# Reading substitutions at a nanobody interface with Stonin-2

The surface in question on human Stonin-2 (STON2) is a patch where strands, short helical stretches and loops meet, mixing hydrophobic side chains with polar and charged ones. The binder is a 120-residue nanobody. Every structure and outcome here is computed, and none comes from an assay.

Target sequence: EEEITVDVRDEFSGIVSKGDNQILQHHVLTRIHILSFLSGLAECRLGLNDILVKGNEIVLRQDIMPTTTTKWIKLHECRFHGCVDEDVFHNSRVILFNPLDACRFELMRFRTVFAEKTLPFTLRTATSVNGAEVEVQSWLRMSTGFSANRDPLTQVPCENVMIRYPVPSEWVKNFRRESVLGEKSLKAKVNRGASFGSTSVSGSEPVMRVTLGTAKYEHAFNSIVWRINRLPDKNSASGHPHCFFCHLELGSDREVPSRFANHVNVEFSMPTTSASKASVRSISVEDKTDVRKWVNYSAHYSYQVALGSIW

Starting nanobody: EVQLLESGGGEVQPGGSLRLSCAASGFTFSNHYISWYRQAPGKQREWVSIIGAGGDTNYAESVKGRFTISRDNAKNTLYLQMSSLRAEDTAVYYCARDSDLFEWDYFDYWGQGTLVTVKP

Predicted structure:
């Protein structure tokens, strides 16, 4: 009947190194949303694993939420919805608020850091430009602890993985103009499923092959997009990389590049987990004793993999 | 290079006061959480206090109400004002800087320490 749901969403962004995908710079933006169905005046307190309140929590046993981590985090640049008493937060780090009834809203956001040493997988990419021919190859390997050999009940997957290889629209126009009989021509082939092969988008698309997922040119991103529904896949346990290959043959126009691109974009989501180890330690609702309390965690990752440009 | 240099330690009688300082260089001091730790002879290093980038503070229960942490970002200096000192407070006191990329309870740079002795 009476209920409050707290959604904790981490948004990782950053830049990682070319070969081993070491994190070169990053930040995590955590957004906390509330959806509540509470009668009367509802004064709520939210307790996070904020290092500045460690050991000073005053929480009734009934308000304690299941433990998700033993770590404490640092909150930077906190921003709050107007229903939060910011003076109370600045004086005591207590997140005191009166939620909007039956309306999902963003209670707060803050900046923090990634809590792990490594990302769930690495992406190594090699490019070559030879005249009007461009080749791109990528090898995606699951990091230690994320392979298909792990118990699926304890393995949090990467979902809706999207790897974007920038290809300017000018290059796409050039592909069409250079098609000739008996010579190299621009071809696009799409491989469906887990086997290496090729993909096709109608007409003069580039030649593309993947061993997992699909690849095609997507005008919305001005990129070739390698999409993988879920990692690890059943074949990820072998330590064999999942591969992407692309061959582009550009036209004879004057805009032939000297190199491919500076980076590749990687995006994916991980359900039921936190990138920062941000955790709800307590939820209290003043003057109510029978409130159902739910906490959901999710993380979204969006970062650039360097391709070994001059730096 | 990152450097943290503690000073202000010495001998004091029970009930007395001392002010410790930690001079920081080689990084953007105002962007970091900075902590004091202490280690008594034969004991494990223990956390004393922390101050956040925004100035908010927290203290171990054993020192709450007696110690005050503060920072002067213009001088890149961290302070610990200690009052009502007890024999149990005798230790080498260290300042420590937070880690930028790893667990937030992991501090990546430490000072050399300054000795505080409270006569029994």
């Amino acid at each position: 009947e009476e209920e409050i749901t707290v959604d904790v969403r981490d948004e990782f962004s950053g830049i990682v190194s070319k070969g081993d995908n070491q994190i070169l710079q990053h930040h995590v933006l955590t957004r906390i949303h509330i959806l509540s169905f509470l009668s009367g005046l509802a004064e709520c307190r939210l307790g996070l694993n904020d290092i500045l309140v460690k050991g000073n929590e005053i929480v009734l046993r009934q308000d304690i939420m299941p433990t998700t981590t033993t770590k404490w985090i640092k909150l930077h640049e906190c921003r709050f919805h107007g229903c939060v008493d910011e003076d109370v937060f600045h004086n005591s780090r207590v997140i005191l608020f009166n939620p909007l009834d039956a309306c999902r809203f963003e209670l707060m956001r803050f900046r923090t850091v990634f809590a792990e040493k490594t990302l769930p997988f690495t992406l190594r990419t090699a490019t070559s430009v030879n005249g009007a021919e461009v080749e791109v190859q990528s090898w995606l390997r699951m990091s230690t602890g994320f392979s298909a050999n792990r118990d699926p009940l304890t393995q949090v997957p990467c979902e809706n993985v999207m790897i974007r290889y920038p290809v300017p629209s000018e290059w796409v126009k050039n592909f069409r103009r250079e098609s000739v009989l008996g010579e190299k021509s621009l071809k696009a082939k799409v491989n469906r499923g887990a086997s290496f092969g090729s993909t096709s988008v109608s007409g003069s698309e580039p030649v593309m092959r993947v061993t997992l997922g699909t690849a095609k040119y997507e005008h919305a991103f001005n990129s070739i997009v390698w999409r993988i529904n879920r990692l690890p896949d059943k074949n990820s346990a072998s330590g064999h990389p999942h591969c992407f290959f692309c061959h582009l043959e550009l036209g004879s126009d004057r805009e032939v590049p000297s190199r491919f691109a500076n980076h590749v974009n990687v995006e994916f989501s991980m359900p039921t987990t936190s990138a920062s180890k941000a955790s709800v330690r307590s939820i209290s609702v003043e003057d109510k004793t029978d409130v159902r309390k739910w906490v959901n965690y999710s993380a979204h990752y969006s970062y650039q993999v360097a391709l070994g440009s001059i730096w | 290079e990152v450097q943290l240099l503690e000073s202000g330690g010495g001998e004091v009688q029970p009930g007395g006061s001392l002010r410790l300082s930690c001079a920081a260089s080689g990084f953007t001091f105002s962007n970091h959480y900075i902590s004091w730790y202490r280690q008594a002879p034969g004991k494990q290093r223990e956390w004393v206090s922390i101050i956040g980038a925004g100035g908010d503070t927290n203290y171990a229960e054993s020192v709450k109400g007696r110690f005050t942490i503060s920072r002067d970002n213009a001088k890149n200096t961290l302070y610990l004002q200690m009052s009502s000192l007890r024999a149990e407070d005798t230790a080498v006191y260290y300042c420590a800087r937070d880690s930028d990329l790893f667990e937030w309870d992991y501090f990546d740079y430490w000072g050399q320490g300054t000795l505080v002795t409270v006569k029994p």

Numbering runs sequentially along each chain, without an antibody scheme. Each design is made from the best one so far, called the reference, and compared with it. The first reference is the starting nanobody, which has no reliably predicted binding position.

## 1. p.Gly52Met and p.Glu103Trp

These substitutions enlarge Gly52 in CDR2 and Glu103 in CDR3, neither of which has assignable contacts yet. Predicted binding is probably worse than that of the reference. The variant cannot be placed reliably either, so contacts offer no explanation, and both substitutions are dropped.

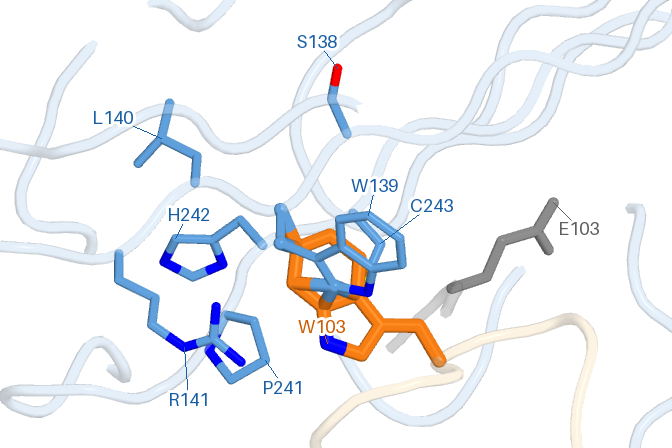
Close-up of p.Glu103Trp with target Trp139, Arg141 and His242, the old binder laid onto the new pose (old side chain gray, new orange, target residues blue). These views use one predicted model apiece and draw its polar contacts as dashes; the description keeps to bonds found in a majority of the models.

## 2. p.Asn31Asp and p.Gly52Ser

Asn31 in CDR1 becomes acidic and Gly52 gains a small polar side chain, again with no earlier contacts to go on. The modelled association is stronger than in the reference.

The nanobody now takes a defined position, with Asp31 grazing target His76 and Ser52 grazing target Leu52. Such light contacts hardly explain the gain. An effect on loop shape is possible, but neither substitution can be credited alone. Both carry forward into the new reference.

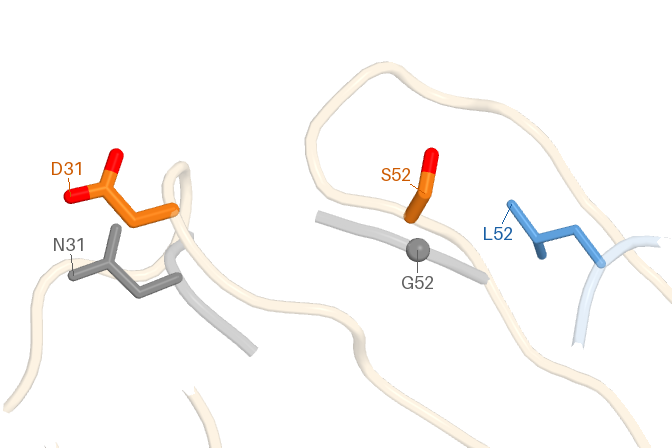
The p.Asn31Asp and p.Gly52Ser substitutions, with target Leu52.

## 3. p.Asp56Gln and p.Asn58Trp

In CDR2, Asp56 forms a salt bridge with target Arg93. Binder Asn58 hydrogen-bonds to the target backbone at Ile51, Leu52 and Lys54, and also to target Asn56. With both replaced, predicted affinity worsens sharply.

No dependable binding position remains. Glutamine lacks the charge, and tryptophan cannot reproduce a compact amide's hydrogen bonds, so either loss could be responsible. The reference stands.

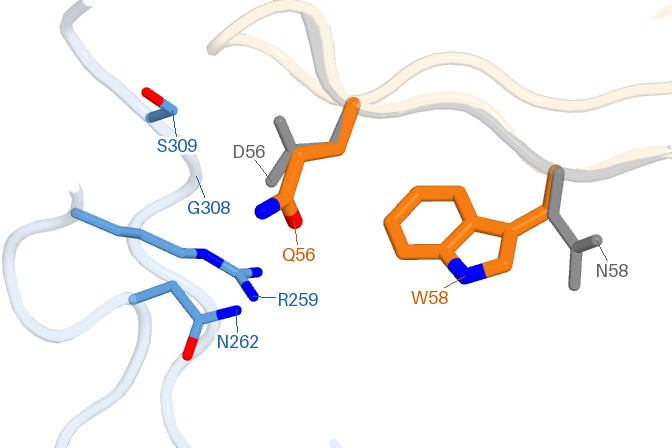
Target Arg259 and Asn262 with p.Asp56Gln and p.Asn58Trp, the old binder overlaid on the new pose.

## 4. p.Ser52Asn

Ser52, which only brushes target Leu52, becomes asparagine. Relative to the reference, computed binding deteriorates greatly. The nanobody's placement becomes uncertain, suggesting that this position has little room or matters to CDR2's shape. Serine stays.

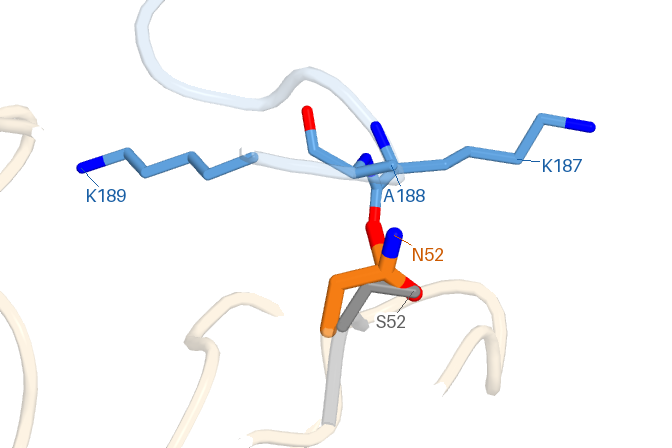
Target Lys187, Ala188 and Lys189 with p.Ser52Asn, the old binder overlaid on the new pose.

## 5. p.Tyr33Asp and p.Ala53Met

Tyr33 in CDR1 lies against target Leu52, Lys74, Leu75 and His76, and hydrogen-bonds to the Leu75 backbone. Ala53 in CDR2 has no consistent partner. According to the prediction, this variant binds far worse than the reference.

It has no trustworthy pose and is set aside. Losing the tyrosine's broad contact is the likelier cause, although the methionine may contribute.

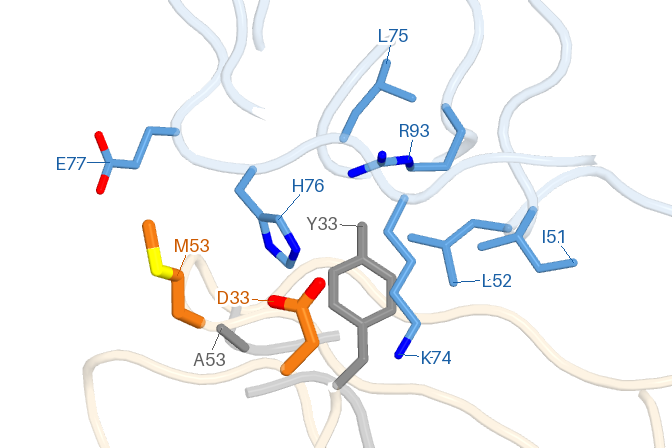
The p.Tyr33Asp and p.Ala53Met substitutions, with target Leu52, Lys74, Leu75 and His76.

## 6. p.Ser52Gly and p.Asp98Ala

Ser52, just touching target Leu52, returns to glycine, while CDR3's Asp98, salt-bridged to target Lys74, becomes alanine. With these substitutions, the complex is expected to be far less stable.

Its geometry is no longer well defined. The missing charge, a more flexible CDR2, or both may be at fault, and neither substitution is kept.

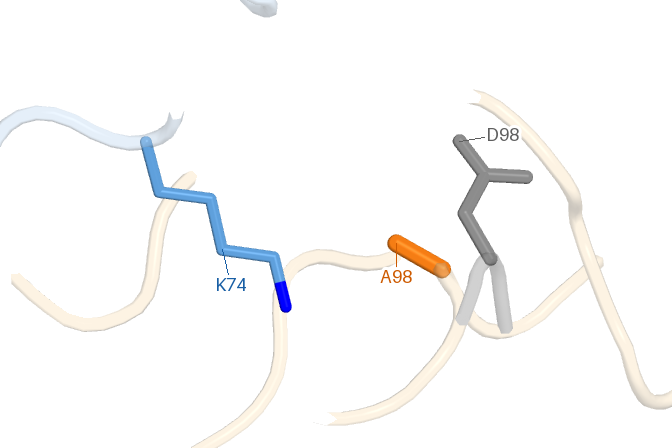
Target Lys74 with p.Asp98Ala, the old binder overlaid on the new pose.

## 7. p.Ile50Phe

Ile50 in CDR2 rests against target Ile51. After its change to phenylalanine, predicted binding is far worse than that of the reference. No reliable pose emerges, perhaps because the rigid ring does not fit the available space. Isoleucine is retained.

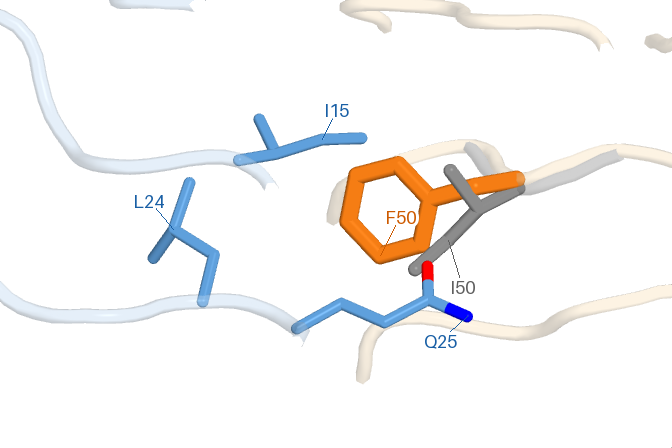
Target Ile15, Leu24 and Gln25 with p.Ile50Phe, the old binder overlaid on the new pose.

## 8. p.Ala53Glu and p.Leu101Tyr

Binder Ala53 makes no lasting contact, while Leu101 in CDR3 sits against target His76, Arg111 and Thr112. In this variant, the modelled interaction is stronger than in the reference.

Glu53 hydrogen-bonds to target His76, and Tyr101 lightly touches target His26 and Val113. Binder Asp56 also gains packing and a hydrogen bond with target His90. The added polar bonds plausibly help, though the two substitutions are not tested separately. This becomes the reference.

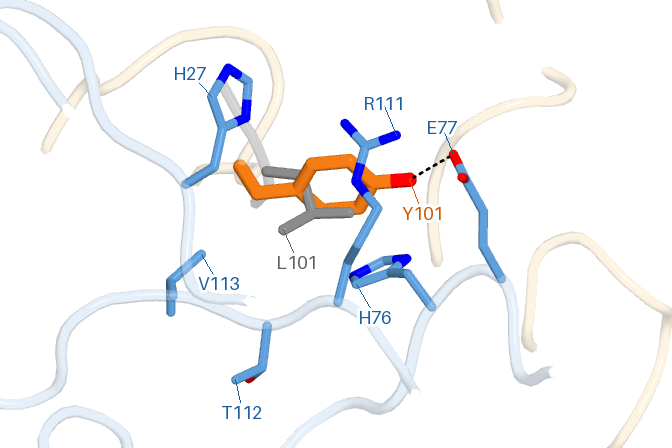
The p.Leu101Tyr substitution, with target His76, Arg111, Thr112 and Val113.

## 9. p.Phe102Ala

Phe102 in CDR3, which has no steady partner, is trimmed to alanine. Predicted affinity is roughly maintained.

The nanobody shifts so that Ala102 meets target Ala115, Asp100 meets target Val113, and Glu103 forms a salt bridge with target Lys71. Binder Ile50 leaves target Ile51. The ring appears dispensable, and gains and losses may cancel. The reference is unchanged.

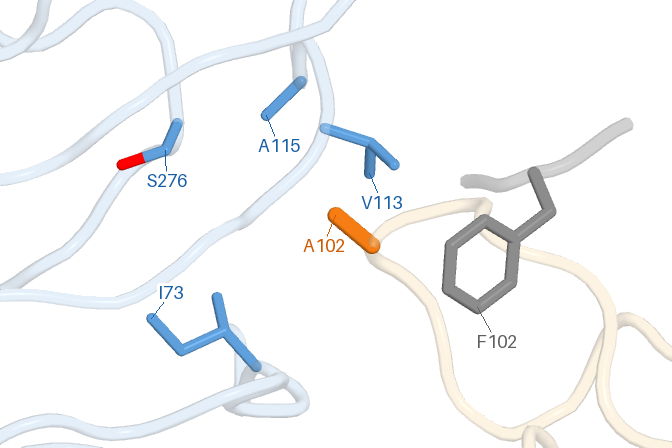
Target Ile73, Val113 and Ala115 with p.Phe102Ala, the old binder overlaid on the new pose.

## 10. p.Ile50Met

Ile50, still against target Ile51 in the reference, becomes a longer, unbranched methionine. Computed binding deteriorates.

In a shifted pose, Met50 touches target Ile51 and Leu52, while binder Glu103 reaches target His26 and Val113. These extra contacts do not explain the decline. Together with the phenylalanine result, it suggests that isoleucine's compact shape suits this position, and the reference keeps it.

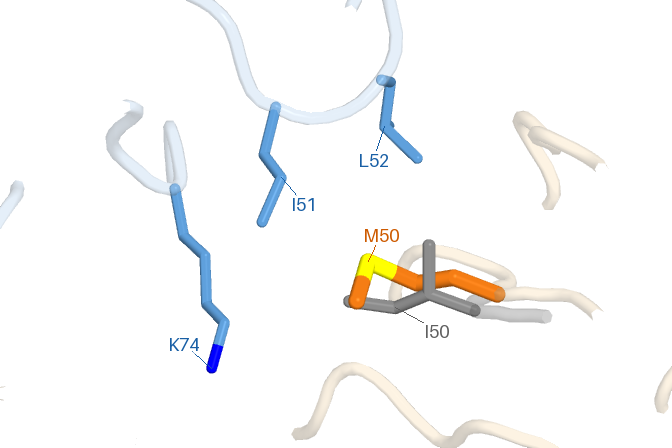
The p.Ile50Met substitution, with target Ile51, Leu52 and Lys74.

## 11. p.Phe102Pro

The unengaged Phe102 now becomes proline. The prediction has this variant binding better than the reference.

The pose shifts, and Pro102 nestles against target Lys71, Ile73 and Ala115. The backbone of binder Ser99 hydrogen-bonds to target Lys74, and binder Asp100 and Tyr101 settle against target Val113. Meanwhile, Ile50 loses its contact with target Ile51, and Asp98 its salt bridge with target Lys74. Since alanine makes little difference, the benefit probably comes from proline's packing or backbone restraint more than from removing phenylalanine. This is the new reference.

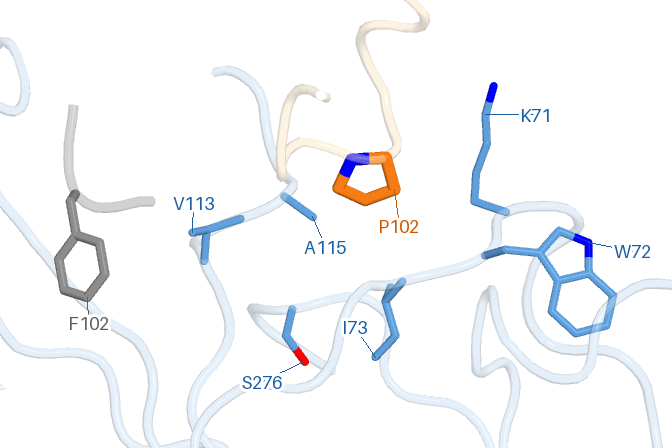
Target Lys71, Ile73 and Ala115 with p.Phe102Pro, the old binder overlaid on the new pose.

## 12. p.Asp100Trp

Binder Asp100 hydrogen-bonds to target His76 and touches target Val113. With tryptophan there, the complex is expected to be much less stable.

Trp100 still bonds to target His76 and reaches target Arg111 and Thr112, and the Asp98 salt bridge returns. However, Tyr33 loses packing with target Ile51 and Leu75, as does Tyr101 with target His26. The bulky ring may disturb the fit elsewhere, and it is not kept.

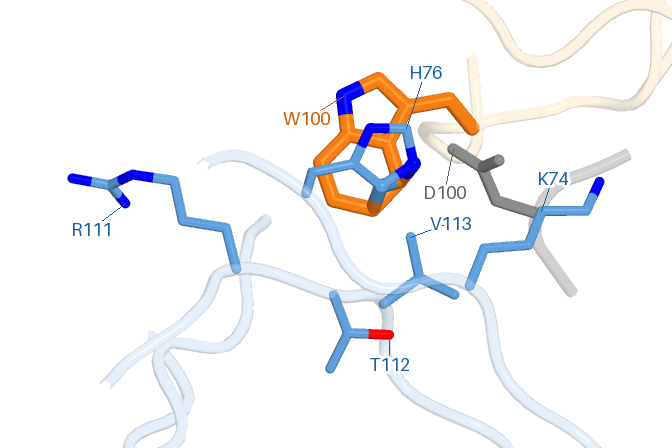
The p.Asp100Trp substitution, with target His76, Arg111, Thr112 and Val113.

## 13. p.Tyr101Trp and p.Pro102Leu

Tyr101 lies against target His26 and Val113, and Pro102 against target Lys71, Ile73 and Ala115. After both are enlarged, predicted binding is worse than that of the reference.

Trp101 now contacts target Leu24, Gln25 and His26, and Leu102 contacts target Ile23 through Gln25. The hydrogen bonds from Ser99 to target Lys74 and from Asp100 to target His76 disappear. CDR3 seems to move to a less favorable seat, and the reference stands.

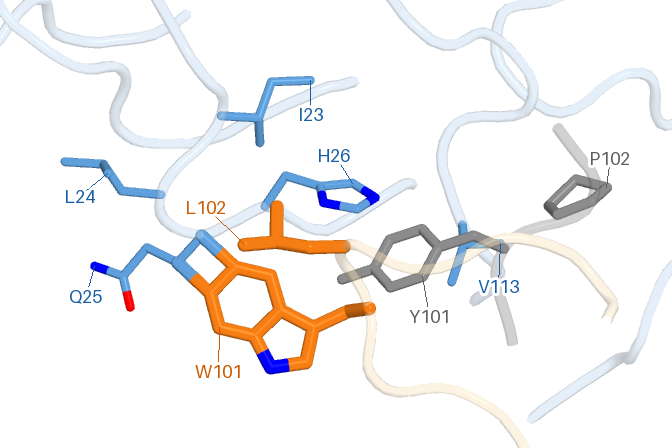
Target Ile23 through His26 with p.Tyr101Trp and p.Pro102Leu, the old binder overlaid on the new pose.

## 14. p.Asp100Trp and p.Tyr101Val

Binder Asp100 and Tyr101 both touch target Val113, and respectively engage target His76 and His26. In this variant, the modelled association is far weaker than in the reference.

Trp100 lies on target Trp72, Ile73, Lys74 and Val113, while Val101 finds no steady partner. Pro102 loses target Ile73, and Tyr33 again loses packing with target Ile51 and Leu75. The resemblance to design 12 points toward the tryptophan, leaving valine's share unclear. Neither is kept.

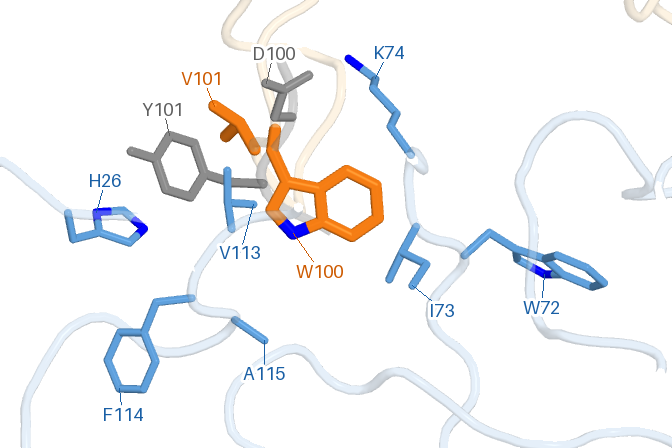
The p.Asp100Trp and p.Tyr101Val substitutions, with target His26, Trp72, Ile73, Lys74 and Val113.

## What this target wants from a binder

Design 11 is the best overall, carrying p.Asn31Asp, p.Gly52Ser, p.Ala53Glu, p.Leu101Tyr and p.Phe102Pro. It is predicted to bind far better than the start, with moderate confidence in its interface.

Final nanobody: EVQLLESGGGEVQPGGSLRLSCAASGFTFSDHYISWYRQAPGKQREWVSIISEGGDTNYAESVKGRFTISRDNAKNTLYLQMSSLRAEDTAVYYCARDSDYPEWDYFDYWGQGTLVTVKP

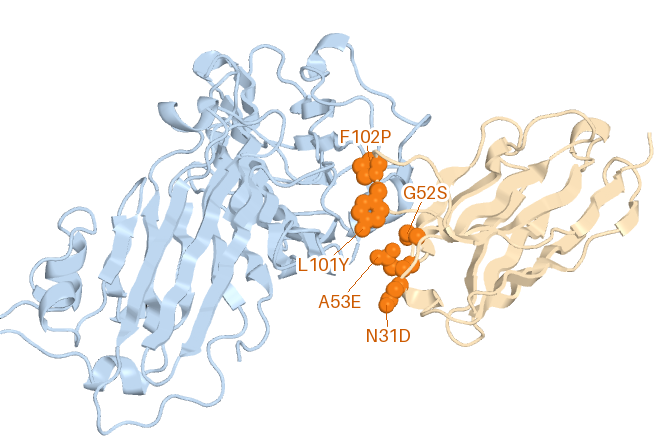
The final complex, with the target pale blue, the binder pale orange and side chains that differ from the start as orange spheres.

The predictions favor a tyrosine at binder position 33, spanning the target's Ile51–Leu52 helix and Lys74–His76 strand. In CDR2 they favor specific polar partners: Glu53 for target His76, Asp56 for target His90 and Arg93, and Asn58 for the target backbone around Leu52. In CDR3 they favor a small acidic Asp100 beside target His76, an aromatic Tyr101 against target His26 and Val113, and a rigid Pro102 against target Lys71, Ile73 and Ala115. Several of these preferences rest on paired substitutions and are correspondingly less certain.

The predictions argue against stripping out those polar partners, and against adding bulk at binder Ile50, Ser52 or Asp100. On this surface, a larger side chain can make new contacts and still lower predicted affinity.